The target was the cell cycle checkpoint control protein RAD9A.

Target sequence: MKCLVTGGNVKVLGKAVHSLSRIGDELYLEPLEDGLSLRTVNSSRSAYACFLFAPLFFQQYQAATPGQDLLRCKILMKSFLSVFRSLAMLEKTVEKCCISLNGRSSRLVVQLHCKFGL

Starting antibody Fv, with its heavy (H:) and light (L:) chains each numbered sequentially: VH: EVQLVESGGGLVKPGGSLRLSCAASGFKFVHHAMHWVRQTPEKRLEWVATIYVNPSDKYFPDSVKGRFTISRDNAKNSLYLQMNSLRAEDTAVYYCARLNMGPEYDETDYLDVWGQGTTVTVSS VL: DIVMTQTPLSLSVTPGQPASISCKSSQRLVDSKGGSYLNWYLQKPGQSPQLLIYYFSKRFSGVPDRFSGSGSGTDFTLKISRVEAEDVGVYYCMQNLQYPWTFGGGTKVEIK

Computed backbone of the complex, before any changes:
């Protein structure tokens, strides 16, 4: 899975992550044909929250690599939130955010591409 | 099985308009950025337009900016190029091409599938 | 705009012999990760362009291993270790570092 978020949608993604962080300590990241699902549950499993980012949200969206099944990833919310911690910085300095999940290595990579000279 | 088929080319006088279509099949069209690339009679390749999965993200070179418009209809798996105020130098074979992302996080994008092309001739 | 200059304009090659095509860019094509935004295409007679090499040195799926890309900065090379009859056509380099994306002028490869 690999996707690219640009412009003001980077801040929208960041806001969604902050909202999920108030509910649970684990983030379920699932690339679907209909979009990228971000999901969490609270510790008692009495509540959950989910954001689905449709393909139109992205500049580019590749849910699966050819010859691979769709992958699902569970990560610590704290780790994912650290990338999106400052919403003001996301708005001012970040132009693009690339998220990739490699099924062979089981590696999730999140890259922020910043404006030149900032 | 993955196919792109262009249509809508023809002969047109300078100042005229044409609308090119590209029909996509065999893949999830909505997941891909799409491009138009043209080949001049001198066999030079020129990038003409880009539209991303978010259709508000569009790009053009200065040579066609303001005259050409790119659009997509995801329900019909179709890409379009509206060409207005055509000039002799717009005479070319027009290809539609699919953008794909490199499989590794540090790899760049590439145009992996090209159509067969449709010919546009702008002549008096 | 980034200008892409290919040399030679044409090559005649005896089958089984190596071929080498040069592409020079007017600006460095290096990203922050040290790779280069340089791609190679082949257009066989009567066909549309097909991708050979992306990210300066990565061979596209299904491309024979006799094709290799190398280079850095502004100087790039496509090599064919043993030219075959099916390798005839026009080879183009292309940069996708920045818009407008630009192509080299092409190198025609023929069999003697």
């Amino acid at each position: 899975m690999k996707c690219l978020v640009t412009g003001g949608n980077v801040k929208v993604l960041g806001k969604a992550v902050h909202s999920l962080s108030r509910i649970g300590d684990e983030l379920y990241l699932e690339p679907l044909e209909d979009g990228l699902s971000l999901r969490t549950v609270n510790s008692s499993r009495s509540a959950y929250a989910c954001f689905l980012f449709a393909p139109l949200f992205f500049q580019q969206y590749q849910a699966a690599t050819p010859g691979q099944d769709l992958l699902r990833c569970k990560i610590l919310m704290k780790s994912f939130l650290s990338v999106f911690r400052s919403l003001a910085m996301l708005e001012k300095t970040v132009e693009k955010c690339c998220i990739s999940l490699n099924g062979r290595s089981s590696r999730l990579v999140v890259q922020l591409h910043c404006k030149f000279g900032l | 099985e993955v196919q792109l088929v262009e249509s809508g080319g023809g002969l047109v006088k300078p100042g005229g308009s044409l609308r090119l279509s590209c029909a996509a099949s065999g893949f999830k069209f909505v997941h891909h950025a799409m491009h138009w690339v043209r080949q001049t009679p001198e066999k030079r390749l020129e990038w003409v337009a880009t539209i991303y999965v978010n259709p508000s993200d569009k790009y053009f070179p200065d040579s066609v900016k303001g005259r050409f418009t790119i659009s997509r209809d995801n329900a019909k798996n179709s890409l379009y190029l509206q060409m207005n105020s055509l000039r002799a130098e717009d005479t070319a074979v027009y290809y539609c091409a699919r953008l794909n992302m490199g499989p590794e996080y540090d790899e760049t994008d590439y145009l992996d599938v090209w159509g067969q092309g449709t010919t546009v001739t702008v002549s008096s | 705009d980034i200008v892409m200059t290919q040399t030679p304009l044409s090559l005649s090659v005896t089958p089984g012999q190596p071929a080498s095509i040069s592409c020079k860019s007017s600006q460095r094509l290096v990203d922050s990760k040290g790779g280069s935004y340089l791609n190679w295409y082949l257009q066989k007679p009567g066909q549309s362009p097909q991708l050979l090499i992306y990210y300066f040195s990565k061979r596209f799926s299904g491309v024979p291993d006799r094709f290799s890309g190398s280079g850095s900065g502004t100087d790039f090379t496509l090599k064919i270790s043993r030219v075959e009859a099916e390798d005839v056509g026009v080879y183009y380099c292309m940069q996708n570092l920045q818009y407008p994306w630009t192509f080299g002028g092409g190198t025609k490869v023929e069999i003697k």

Nothing was measured in the laboratory; all structures and effects on binding were predicted by a model.

The first design, H:K28T, was predicted to bind more tightly than the starting antibody. In CDR-H1, the lysine had rested against target E33 and formed a salt bridge with it. Threonine stayed in contact but gave up the charge pair. The contacts did not explain the gain, although a short side chain may lose less freedom on binding. This became the working design.

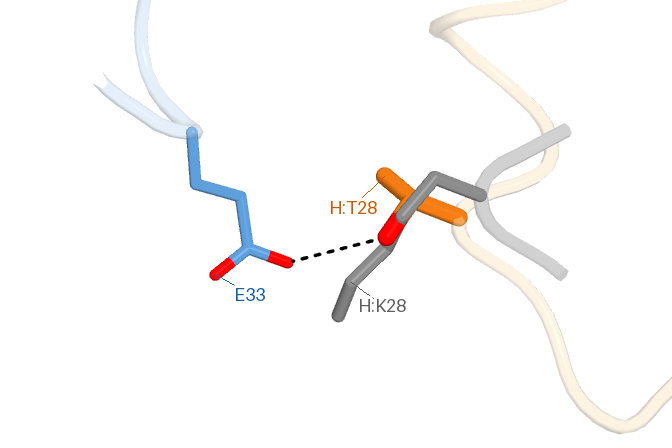
H:K28T beside target E33, with the old side chain in gray, the new one in orange and the target in blue. These views use one predicted model apiece and draw its polar contacts as dashes; only those that persist from model to model count as bonds in the text.

With H:V30R in place, predicted binding stayed level. The CDR-H1 valine had only grazed target P55 and L56, whereas arginine formed a hydrogen bond to the backbone of target E33 and a salt bridge with target D34. The cost of stripping water from the charged groups may have offset these bonds. The mutation was set aside.

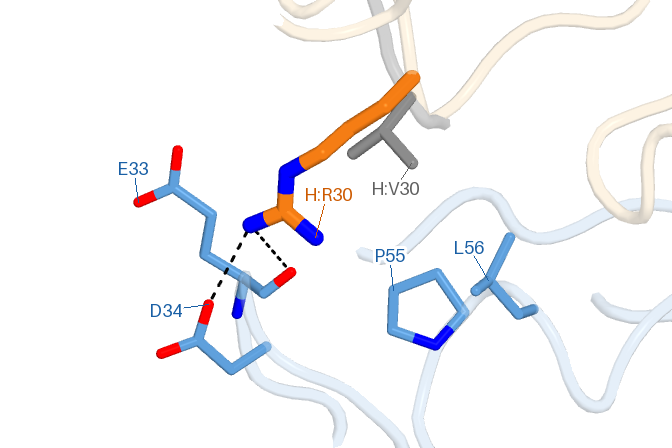
H:V30R with target E33, D34, P55 and L56.

When introduced into the working design, H:E104H impaired predicted binding. Both residues at this CDR-H3 position bonded to target K2 through their backbone, but only glutamate also hydrogen-bonded to target N102. Losing that bond, or the negative charge, apparently outweighed a new contact between H:M101 and target Y61. Glutamate was retained.

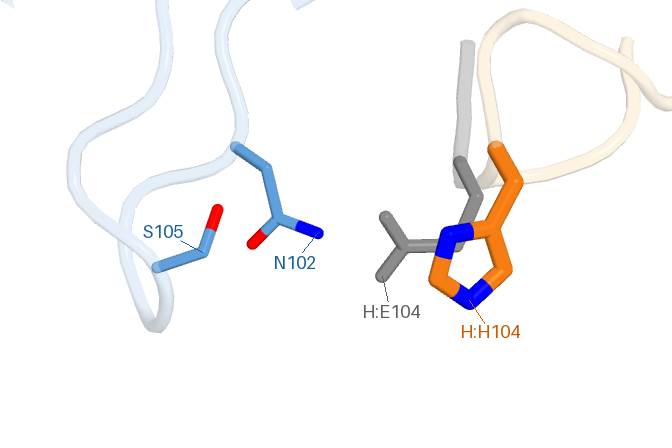
H:E104H with target N102 and S105.

H:D109Y, also in CDR-H3, gave a binder expected to be looser than the working design. Aspartate had hydrogen-bonded to target Q60, while tyrosine found no lasting partner. H:H32 and H:A33 gained bonds to target Q60, and H:H31 to target Y61, but H:Y52 and H:V53 lost their packing against target Q60, and H:E104 its bond to target N102. The ring seemed to have unsettled the wider interface and was not kept.

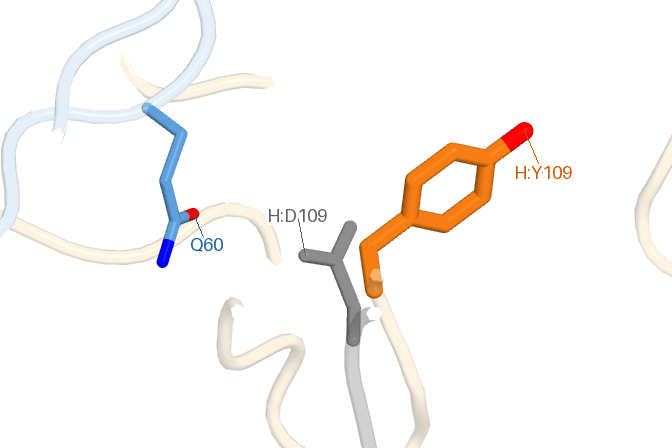
H:D109Y with target Q60.

With H:E107Q in place, predicted binding fell sharply, and the model could no longer place the antibody reliably. The CDR-H3 glutamate had bonded to target K2 through its backbone, which glutamine could also offer, so that contact did not explain the loss. The negative charge may have mattered near the lysine or for the loop's shape. Glutamate stayed.

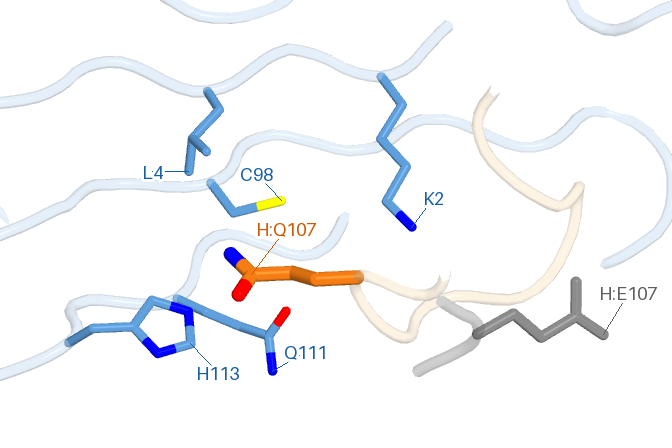
H:E107Q laid onto the earlier design's pose, with target K2, L4, C98, Q111 and H113.

Introduced into CDR-H2, H:D57E had no appreciable effect on predicted binding. Aspartate had scarcely reached target T6 and Q59. Glutamate, one methylene longer, hydrogen-bonded to both and lay against the glutamine. These bonds perhaps only replaced ones made with water, and the working design was unchanged.

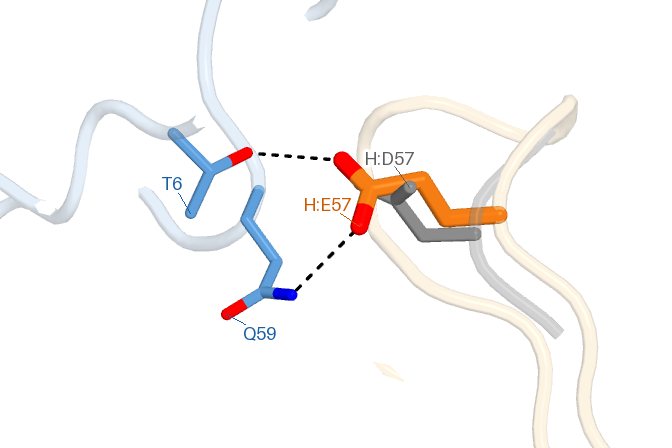
H:D57E with target T6 and Q59.

The H:N54V design was modelled as far looser than the working design, with no dependable bound arrangement, and was dropped. This CDR-H2 asparagine had shared a backbone-to-backbone hydrogen bond with target F58. Asparagine tolerates backbone angles that β-branched valine disfavors, so the mutation may have distorted the loop presenting that bond.

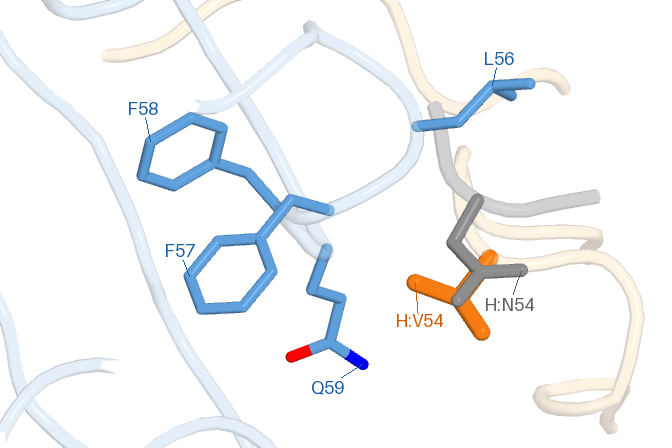
H:N54V with target L56, F57, F58 and Q59.

With the neighboring mutation H:V53M in place, computed binding fell. Valine had nestled against target P55, Q59 and Q60, its backbone paired with that of target Q59. Methionine still touched both glutamines and reached target Y61, but lost the proline contact and the backbone bond. The compact valine, which was retained, probably let the two backbones approach more closely.

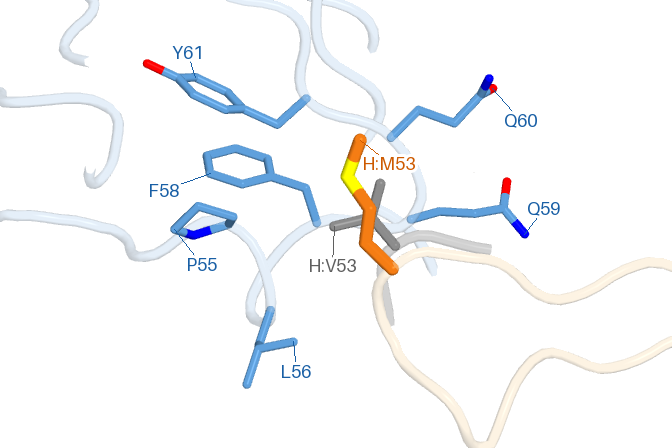
H:V53M with target P55, Q59, Q60, Y61 and their neighbors.

When introduced into CDR-H3, H:N100G weakened predicted binding. Asparagine had only brushed target Q62 and P66; glycine made no persistent contact, though H:L99 now leaned on target Q60. Such light contacts hardly accounted for the result, and glycine may instead have made the loop too flexible. Asparagine remained.

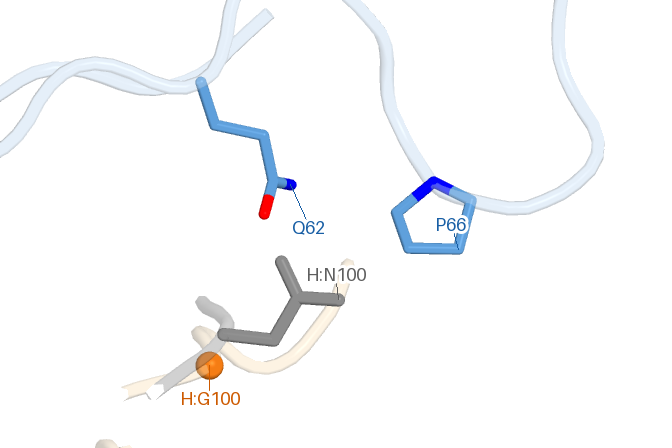
H:N100G with target Q62 and P66.

H:M101Q left the binder looser than the working design, according to the model. In CDR-H3, methionine had lain across target K2, Q60 and Q62. Glutamine kept the backbone bond to target Q62 but no longer packed against it. Neither its new bond to the backbone of target K2 nor a contact between H:Y105 and target Q111 compensated. The site seemed to prefer a nonpolar side chain, and methionine was kept.

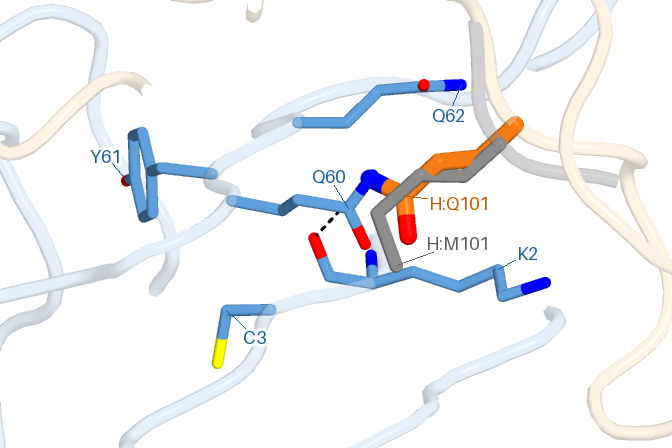
H:M101Q with target K2, C3, Q60, Y61 and Q62.

With H:N54W in place, predicted binding dropped steeply. No trustworthy complex emerged, so the fate of the backbone bond to target F58 could not be read. Valine and tryptophan differ greatly in size, and their shared result suggested a need for asparagine's backbone preferences or polarity. The working design stood.

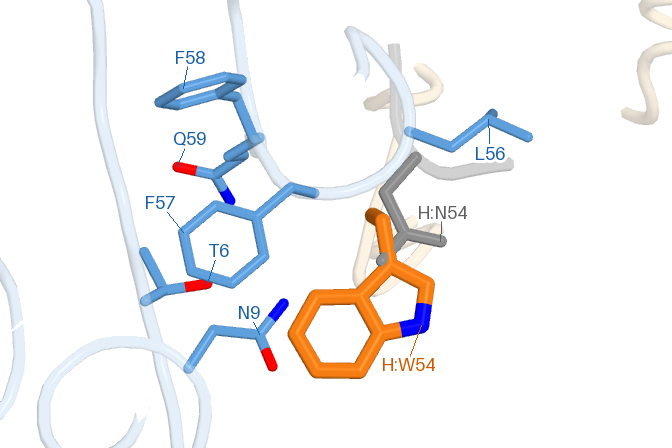
H:N54W with target T6, N9 and L56 through Q59.

With H:V30R/H:S56R/L:G35E in place, predicted binding rose. H:R30 again traded valine's faint contacts for a bond to the backbone of target E33 and a salt bridge with target D34, while H:Y105 gained contact with target R107. Neither H:56 in CDR-H2 nor L:35 in CDR-L1 touched the target steadily, before or after. Since H:V30R alone had been neutral, one or both of its companions presumably contributed, perhaps through longer-range electrostatics. All three entered the working design.

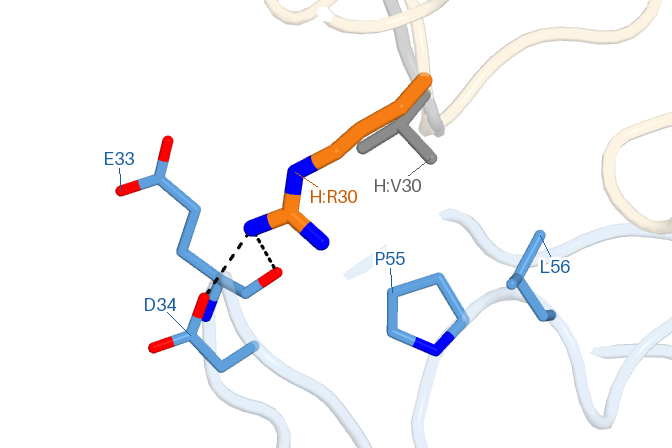
H:V30R from the combined design, with target E33, D34, P55 and L56.

Introduced together, H:H31M/H:L99N/H:N100S severely impaired predicted binding and left the antibody's placement uncertain. In CDR-H1, H:H31 had bonded to the backbone of target E33 and fitted against target E33, P55 and Y61. The two CDR-H3 residues had merely skimmed target Q60 and Q62. Losing the histidine was a plausible cause, but no design isolated it. None of the three was kept.

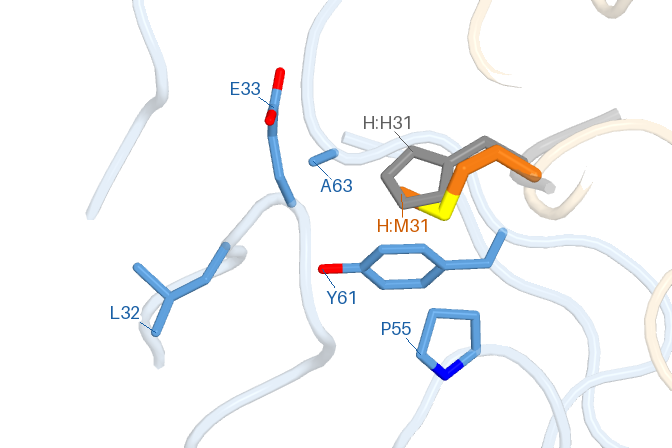
H:H31M with target L32, E33, P55, Y61 and A63.

H:P55M produced a binder predicted to be tighter than the working design. The CDR-H2 proline had hardly met target L56, whereas methionine settled against it. H:N54 gained packing against target F58 and Q59, and H:D57 a hydrogen bond to target Q59. Meanwhile H:N54 lost a bond to the backbone of target L56, and H:Y105 its contact with target R107. Hydrophobic contact and release of proline's backbone constraint may both have helped. The mutation was carried forward.

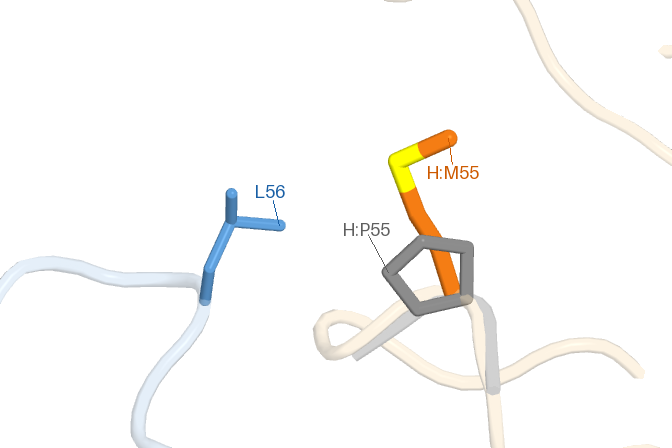
H:P55M with target L56.

When introduced into this binder, H:D57E/H:N100D/H:P103Y reduced predicted binding. H:E57 kept the bond to target Q59, packed against it and added a bond to target T6. H:D100 turned a light touch on target Q62 into a hydrogen bond. In CDR-H3, where proline had grazed target T65 and N102, H:Y103 covered target T65, Q68, N102 and R104, bonding to all but the threonine. H:N54 lost its packing against target Q59. The richer contacts did not explain the decline, which may have reflected loop strain or buried polar groups. The set was discarded.

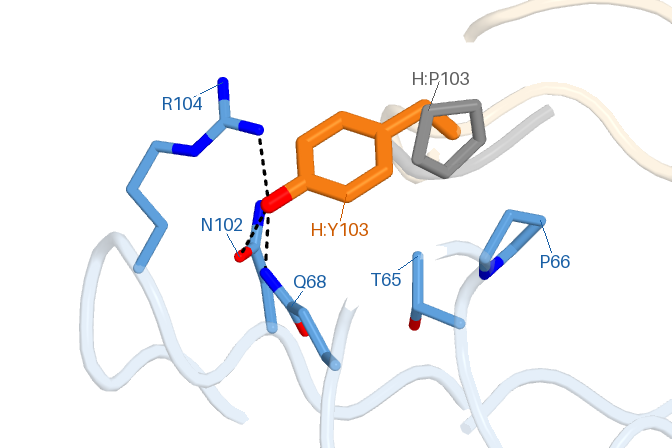
H:P103Y with target T65, P66, Q68, N102 and R104.

The H:R56Y/H:D57E/H:G102Y design was expected to be far looser than the working design and yielded no credible complex. Previously, H:R56 had lightly touched target N9 and L56, H:D57 had bonded to target Q59, and the backbone of H:G102 to target K2. H:D57E alone had been neutral in an earlier background, so suspicion fell on the tyrosines. A ring replacing the CDR-H3 glycine could have crowded the loop, but the effects were not separable. The mutations were not adopted.

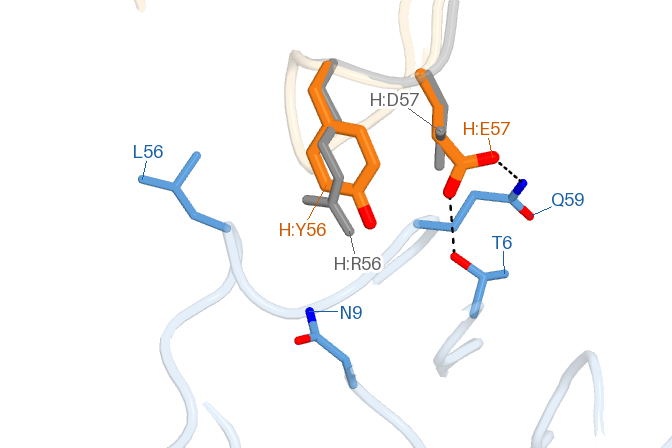
H:R56Y/H:D57E with target T6, N9, L56 and Q59.

The best design overall carried H:K28T/H:V30R/H:P55M/H:S56R/L:G35E. It was predicted to bind far better than the starting antibody, and its interface was modelled with confidence.

Final sequence: VH: EVQLVESGGGLVKPGGSLRLSCAASGFTFRHHAMHWVRQTPEKRLEWVATIYVNMRDKYFPDSVKGRFTISRDNAKNSLYLQMNSLRAEDTAVYYCARLNMGPEYDETDYLDVWGQGTTVTVSS VL: DIVMTQTPLSLSVTPGQPASISCKSSQRLVDSKGESYLNWYLQKPGQSPQLLIYYFSKRFSGVPDRFSGSGSGTDFTLKISRVEAEDVGVYYCMQNLQYPWTFGGGTKVEIK

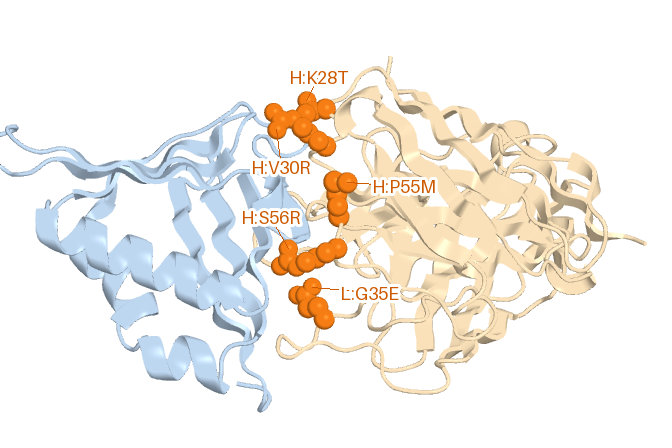
The final complex, with the target in pale blue, the binder in pale orange and side chains differing from the start as orange spheres.

Against RAD9A, the predictions favored an interface carried by the heavy-chain loops. In CDR-H1, a short polar H:T28 and the ring of H:H31 engaged target E33, while positive H:R30 paired with target D34, a benefit only in combination. CDR-H2 followed target P55 through Q60, with aromatic H:Y52 against the glutamines, compact H:V53 and polar H:N54 pairing backbone to backbone, and hydrophobic H:M55 on target L56. In CDR-H3, the favored arrangement had nonpolar H:M101 across target K2, Q60 and Q62, the backbone of H:G102 bonded to target K2, H:Y105 on target V109, and acidic residues at H:104, H:107 and H:109.

The predictions argued against replacing those acids, lengthening H:V53, putting a hydrophobic residue at H:54, making H:M101 polar or cutting H:N100 back to glycine. Extra side-chain hydrogen bonds alone did not raise predicted binding, and the favored designs preserved the backbone bonds to target K2, F58 and Q59.